Researcher: The target is the ATP-dependent Clp protease proteolytic subunit from Chaetothyriales: MYINSPGGSVTAGLSIYDCMQYIVPEVSTLVLGQAASMGSLLLAGGAPGKRYCLPHSSVMLHQPSGGHYGTAADIAIHAKEILRVRTQLNRIYERHLTPKNKDKKMTVEDIEKMMERDYFLSAEEALELGVVDEILASRKKKPEDGEKDKEGT

The starting design is a 68-residue minibinder: EQVFLFREGDFWNLVVLDFFINESNGGKPEAVRVMRSLPGSASEEEIEEAIEELEEAAEDLKEFLRNR

Backbone model:
Amino acid sequence: MYINSPGGSVTAGLSIYDCMQYIVPEVSTLVLGQAASMGSLLLAGGAPGKRYCLPHSSVMLHQPSGGHYGTAADIAIHAKEILRVRTQLNRIYERHLTPKNKDKKMTVEDIEKMMERDYFLSAEEALELGVVDEILASRKKKPEDGEKDKEGT
Amino acid sequence: EQVFLFREGDFWNLVVLDFFINESNGGKPEAVRVMRSLPGSASEEEIEEAIEELEEAAEDLKEFLRNR
């Protein structure tokens, strides 16, 4: 099943995030290539200790954008909603950005400043900031002979 | 297996979610989520190819988790 949501769908990203937080199985997450915007939120929101990327992956962080045409009152209403969503996203990131070095922990203010513009992280920077927990080396799977059946079940 | 495809700004977000039983962890159900973003200009063919790559990566991730 494919879900196709036309552009600007922060709601779609948040819905997937909520669903994955709700389900009982832990969700191990791997990004290939780039995780951009709401993709980076889904990456960071994976199960603690089970968030992965590849050595040449990148992560792009970005605040939500929006706009509205209408009366001044309606514009203000929509602006408040965009700001509410931005605050919500920043708090999700603050919760999930868990660097191993606790001195590197970003505050909500740090995240807000980082999100003011497109901000790209290399795999190593993503690991350092705690967006991911491990960089998986390029691992080619081949038909295994003597595959290490897990000793000890 | 579920495939999510949604556009946000100038990006397509592709997510493959799959469930499996991890025998190495007492046979408990687990989930893998493999994802990437593509430029909004990506063709349908590029999107389909990326989904196939994500599906393969999902199987690789399951194997990685079983061998941990």
């Amino acid at each position: 099943m494919y879900i196709n949501s036309p552009g600007g769908s922060v709601t779609a990203g948040l819905s997937i995030y909520d669903c994955m937080q709700y389900i009982v199985p832990e969700v191990s997450t791997l990004v290939l290539g780039q995780a951009a915007s709401m993709g980076s939120l889904l990456l960071a929101g994976g199960a603690p200790g089970k968030r992965y990327c590849l050595p040449h992956s990148s992560v792009m962080l970005h605040q939500p954008s929006g706009g509205h045409y209408g009366t001044a009152a309606d514009i203000a209403i929509h602006a408040k909603e965009i700001l509410r969503v931005r605050t919500q996203l920043n708090r999700i990131y603050e919760r999930h950005l868990t660097p191993k070095n606790k001195d590197k922990k970003m505050t909500v203010e740090d995240i807000e400043k980082m999100m003011e513009r497109d901000y790209f992280l290399s795999a190593e920077e993503a690991l350092e900031l705690g967006v991911v927990d491990e960089i998986l080396a390029s691992r080619k799977k081949k038909p295994e002979d003597g595959e290490k059946d897990k000793e000890g079940t | 297996e579920q495939v999510f495809l949604f556009r946000e700004g100038d990006f397509w977000n592709l997510v493959v979610l799959d469930f499996f039983i991890n025998e190495s962890n007492g046979g408990k159900p687990e989930a893998v989520r493999v994802m990437r973003s593509l430029p909004g200009s990506a063709s349908e063919e590029e999107i389909e190819e990326a989904i196939e790559e994500l599906e393969e990566a999902a199987e690789d991730l399951k194997e990685f988790l079983r061998n941990r």

How does it sit?

Modeller: All structures and outcomes here are computed, not measured. The binder's third strand pairs through backbone hydrogen bonds with the target between E26 and Q34. Its first strand lays F4 and F6 against target I16, while its helix covers target L32 and Y52. This design is our first baseline.

Researcher: Is the variant with N13->R and D60->L worse at binding than the baseline?

Modeller: Yes, it is predicted to be worse, so both are dropped. In the second strand, R13 gains a hydrogen bond to the backbone of target A36, which asparagine only grazes. However, helix position 60 lets go of target K141, and binder F11 and S37 also lose contacts.

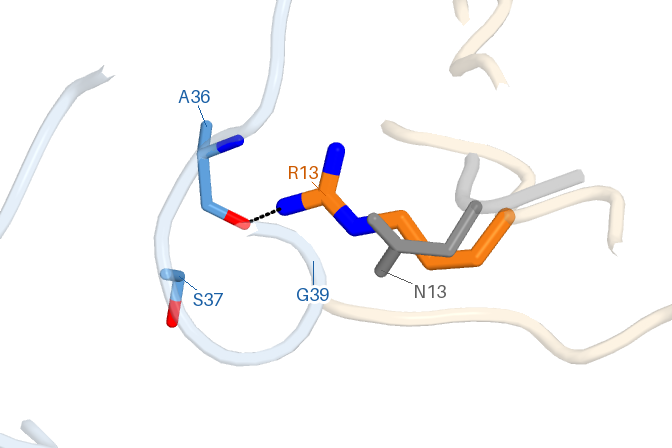
N13->R near target A36, S37 and G39, with the old side chain gray, the new one orange and target residues blue. Throughout, dashed lines are the polar contacts of just the one model drawn; the text counts only contacts that most of the models share.

Researcher: F11->S, L54->F and R68->L: keep or toss, binding-wise?

Modeller: Toss; predicted binding worsens sharply. In the baseline, F11 rests on target A36 and M60, L54 meets target L32, and R68 forms a salt bridge with target E134. The variant cannot be placed reliably, so its contacts offer no explanation.

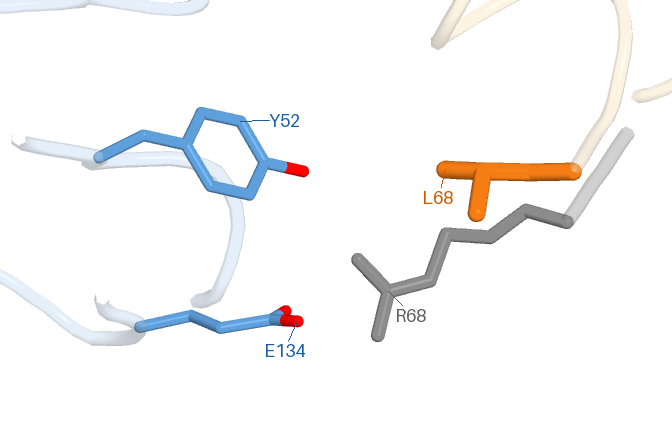
R68->L near target Y52 and E134.

Researcher: How would F11->I and L61->F change the interaction?

Modeller: They are expected to strengthen it, and both enter the baseline. On the helix, F61 keeps leucine's contacts with target S28 and Y52 and adds T29 and L30. I11 holds target A36 but loses M60. The broader ring may cover the target strand better, though neither substitution is isolated.

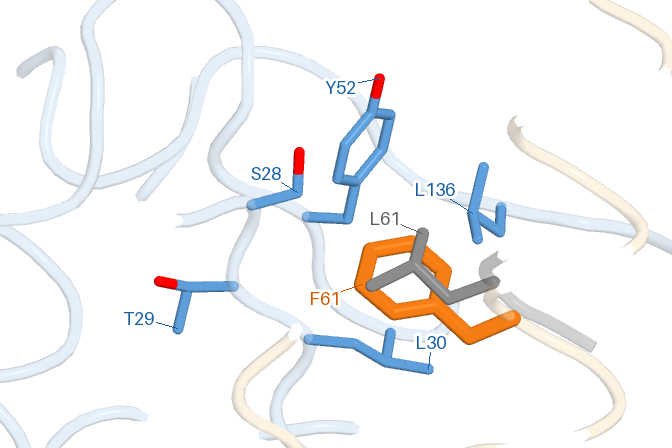
L61->F near target S28, T29, L30, Y52 and L136.

Researcher: Does the variant with R7->K and F61->T bind worse than this baseline?

Modeller: Yes, worse in the predictions, so neither stays. First-strand position 7 only brushes the target either way. Small, polar T61 gives up the ring's packing and merely skims target L30, a plausible cause.

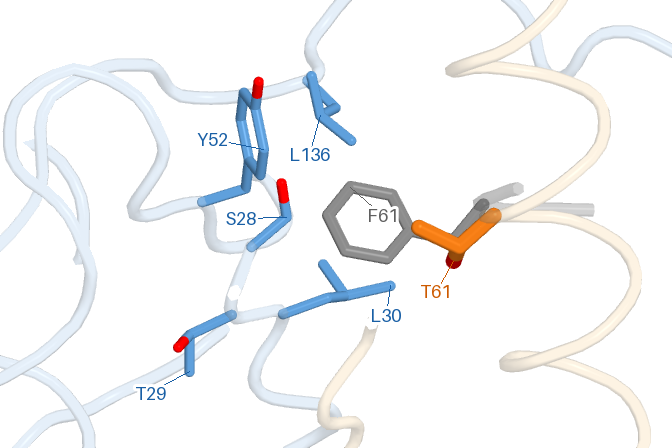
F61->T near target S28, T29, L30 and Y52.

Researcher: R7->A and L17->V: keep or toss?

Modeller: Toss; modelled binding worsens. The A7 backbone gains a hydrogen bond to target S9, and second-strand V17 still meets target M20. Losses elsewhere may matter more: binder M35 leaves target T29, and binder S37 stops packing against target A36.

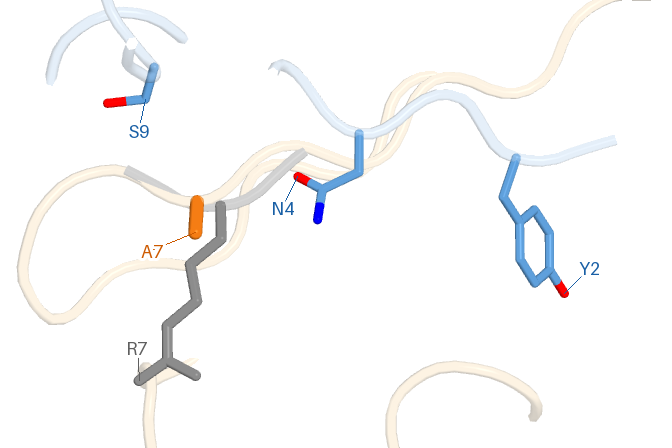
R7->A near target Y2, N4 and S9.

Researcher: What would L17->F, R33->M and S37->T do to the interaction?

Modeller: They are predicted to strengthen it, and all join the baseline. Position 17 shifts from target M20 to I23 and V27. Third-strand M33 loses arginine's side-chain hydrogen bonds but keeps the strand pairing and lies against target M20, T29 and L42. T37 packs against target Q34 instead of A36, and binder E30 gains a salt bridge to target K50. Nonpolar side chains plausibly suit the greasy patch around target M20, but the credit cannot be divided.

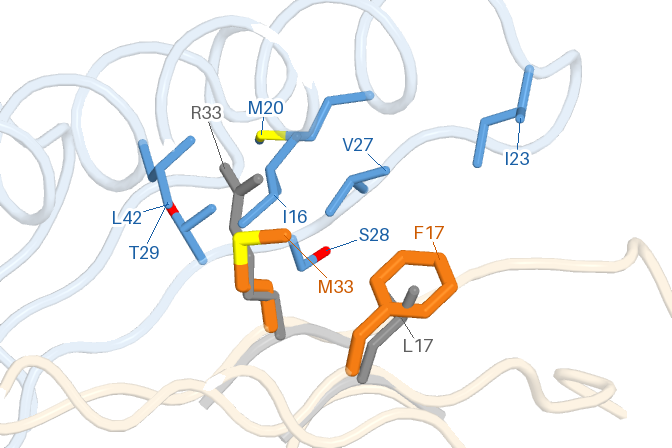
R33->M and L17->F near target M20, I23, V27, T29 and L42.

Researcher: Is binding worse with Q2->F, F17->Y and R68->M?

Modeller: No, it is computed to be comparable, and the baseline stands. F2 picks up target M1, while Y17 keeps target V27 but loses I23. Uncharged M68 forfeits the salt bridge to target E134. Gains and losses may cancel.

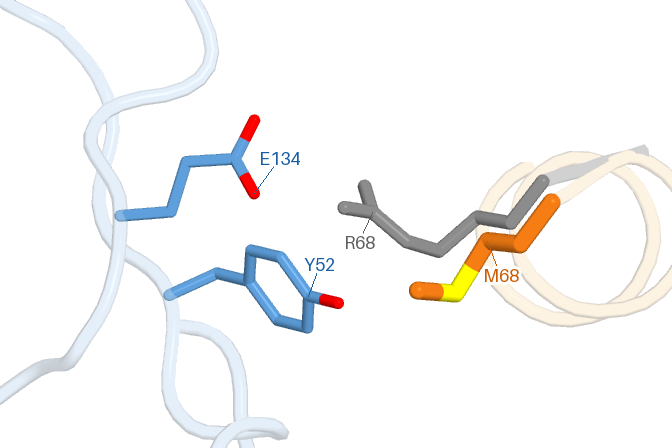
R68->M near target Y52 and E134.

Researcher: F6->W and R36->M: keep or toss?

Modeller: Either; predicted binding is about the same, so the baseline stays. The larger ring at 6 keeps target M38 and trades L42 for S9 and I16. Third-strand M36 leans on target L32, as arginine does.

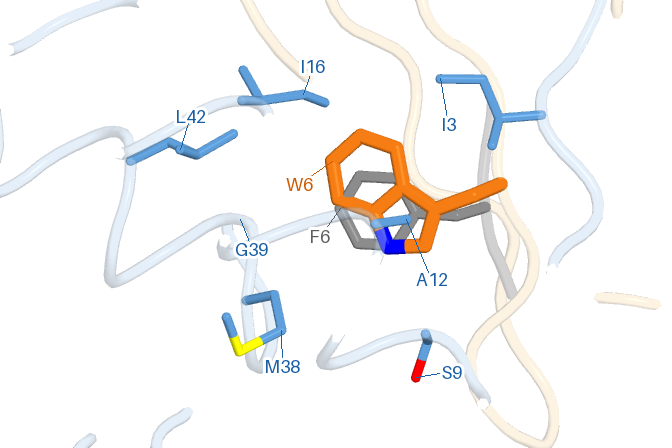
F6->W near target S9, I16, M38 and L42.

Researcher: How would L5->F and L54->R affect the interaction?

Modeller: They are expected to weaken it greatly, so both go. First-strand position 5 makes only glancing contact either way. R54 still meets target L32, but puts a charge beside that hydrophobic side chain, which may be costly.

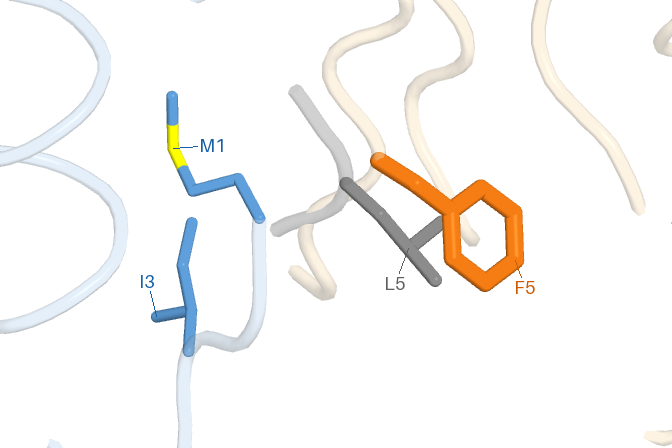
L5->F near target M1 and I3.

Researcher: Is the Q2->I and E63->Q variant a worse binder than the baseline?

Modeller: No, they are comparable in the predictions, and neither substitution carries forward. I2 adds packing with target M1 and I3 that glutamine lacks, to no evident benefit. Helix position 63 has no lasting contact before or after.

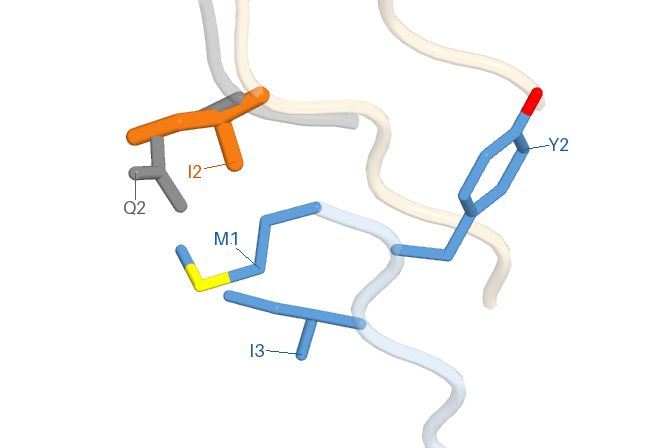
Q2->I near target M1, Y2 and I3.

Researcher: Keep or toss F6->W, I11->F and R36->M?

Modeller: Either; modelled binding is essentially unaffected, and the baseline remains. W6 moves from target M38 and L42 to S9 and I16, M36 stays on target L32, and F11 regains target A36 and M60. The outcome is similar without I11->F, so that ring seems to add little.

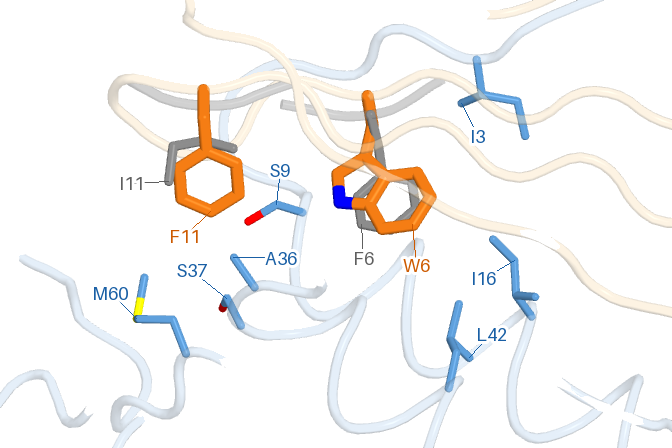
F6->W and I11->F near target S9, I16, A36, L42 and M60.

Researcher: How would R7->Y and F61->S change binding?

Modeller: They are predicted to weaken it severely and are discarded. Y7 hardly reaches the target, much like arginine. S61 leaves only a light touch on target L30, and binder E8 loses its hydrogen bond to the target M38 backbone. As with threonine, lost ring packing is a likely reason, though both variants also replace R7.

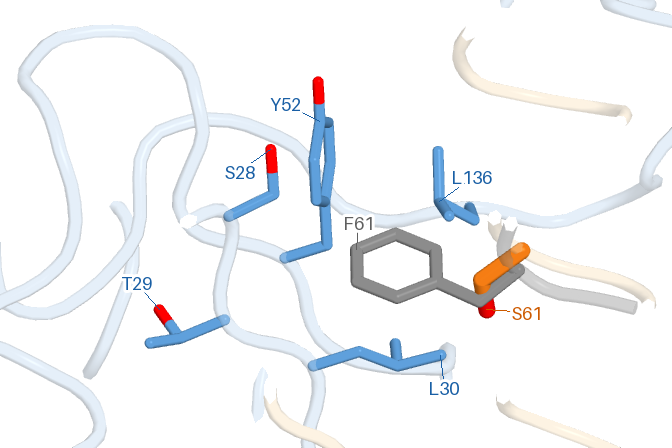
F61->S near target S28, T29, L30 and Y52.

Researcher: Is the variant with F4->L, A31->R and F61->Y worse than the baseline?

Modeller: Yes, predicted binding is far worse, so none stays. L4 still meets target I16, R31 keeps the strand pairing, and Y61 retains the ring's contacts while adding a hydrogen bond to the target T29 backbone. Elsewhere, binder F19 loses target I23 and P25, and binder L65 loses target Y52. The fit may be disturbed, but the contacts single out no culprit.

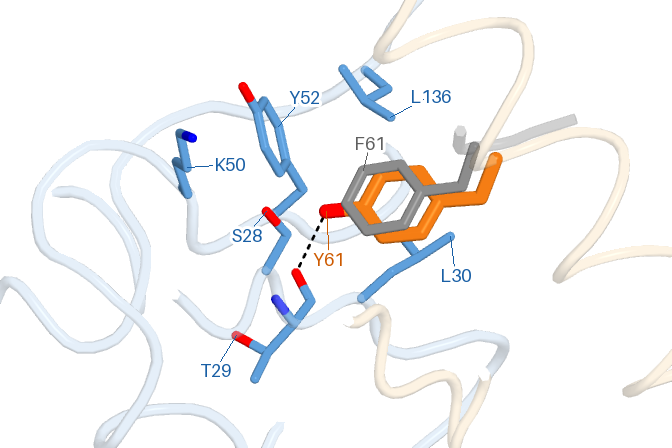
F61->Y near target S28, T29, L30, K50 and Y52.

Researcher: F6->Y, E8->D and E30->D: keep or toss?

Modeller: Toss; computed binding worsens. Y6 exchanges target M38 and L42 for S9, A12 and I16. First-strand D8 hydrogen-bonds to target S9 and S37 but loses M38, and D30 loses the salt bridge to target K50. Aspartate, a carbon shorter than glutamate, may lack the reach.

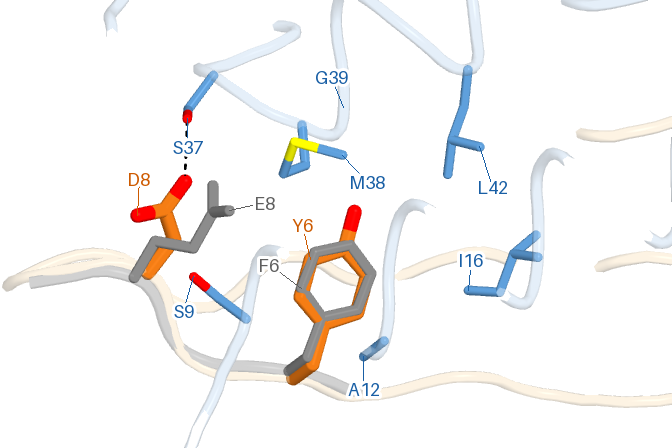
F6->Y and E8->D near target S9, A12, I16, S37 and M38.

Researcher: How would E8->N and E63->L alter the interaction?

Modeller: They likely wouldn't, by prediction, so the baseline holds. N8 swaps hydrogen bonds with target S37 and M38 for one with S9, and position 63 remains disengaged. A charge at 8 appears dispensable.

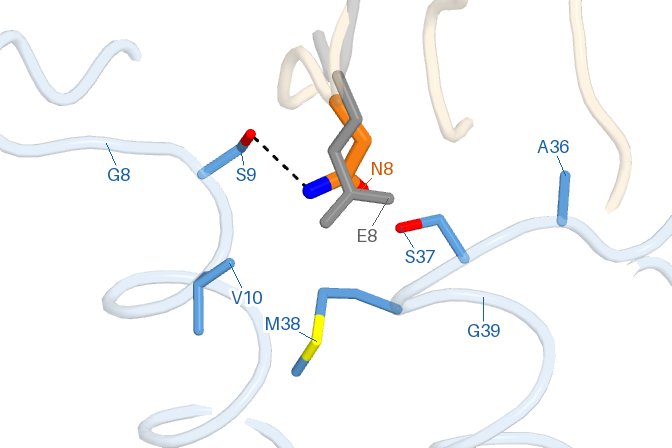
E8->N near target S9, S37 and M38.

Researcher: Does the variant with E1->S and R36->M bind worse than the baseline?

Modeller: No, it is predicted to bind better, and both are kept. Position 1 has no stable contact either way, and position 36 stays on target L32. Binder F6 gains target A12 and G13, and I11 gains target A36, while M33 loses target L42. Methionine may suit its nonpolar neighbour, yet it brings no gain in the variants containing W6, so the cause is unresolved.

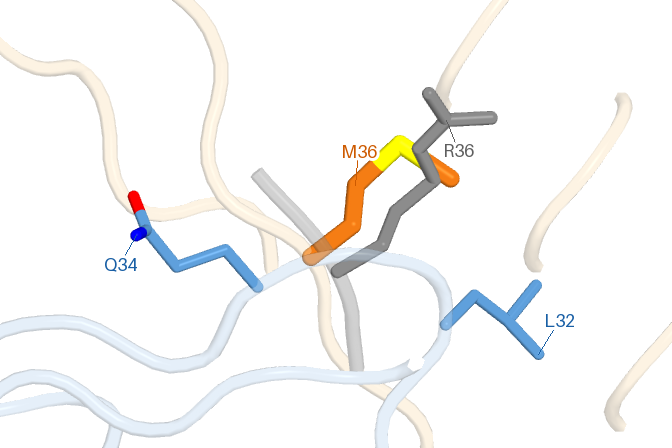
R36->M near target L32 and Q34.

Researcher: Which design is best overall?

Modeller: That variant, with a confidently modelled interface and far better predicted binding than the start: SQVFLFREGDIWNLVVFDFFINESNGGKPEAVMVMMTLPGSASEEEIEEAIEELEEAAEDFKEFLRNR

It carries E1->S, F11->I, L17->F, R33->M, R36->M, S37->T and L61->F.

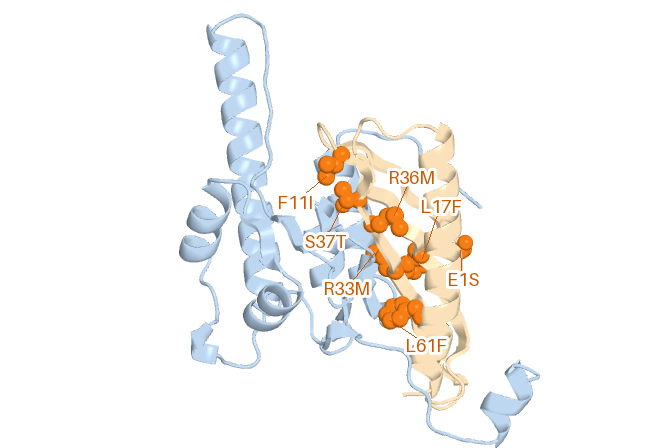
The final complex, with the target pale blue, the binder pale orange and side chains that differ from the start as orange spheres.

Researcher: What does this target want from a binder?

Modeller: The predictions favor backbone pairing along binder positions 31 to 37, surrounded by hydrophobic side chains. Flexible M33 meets target M20, and M35 meets target V31, L42 and L43. Phenylalanines supply broad surfaces: 4 and 6 at target I16, 17 and 19 around target I23, and 61 across target L30 and Y52. Nonpolar V34, M36, L54 and A57 surround target L32, while E30 and R68 reach opposite charges on target K50 and E134.

They disfavor variants with small polar residues or tyrosine at 61, arginine or phenylalanine at 54, shortened acids at 8 and 30, or replacements for R7. Each of those comes with other substitutions, so these cautions remain inferences.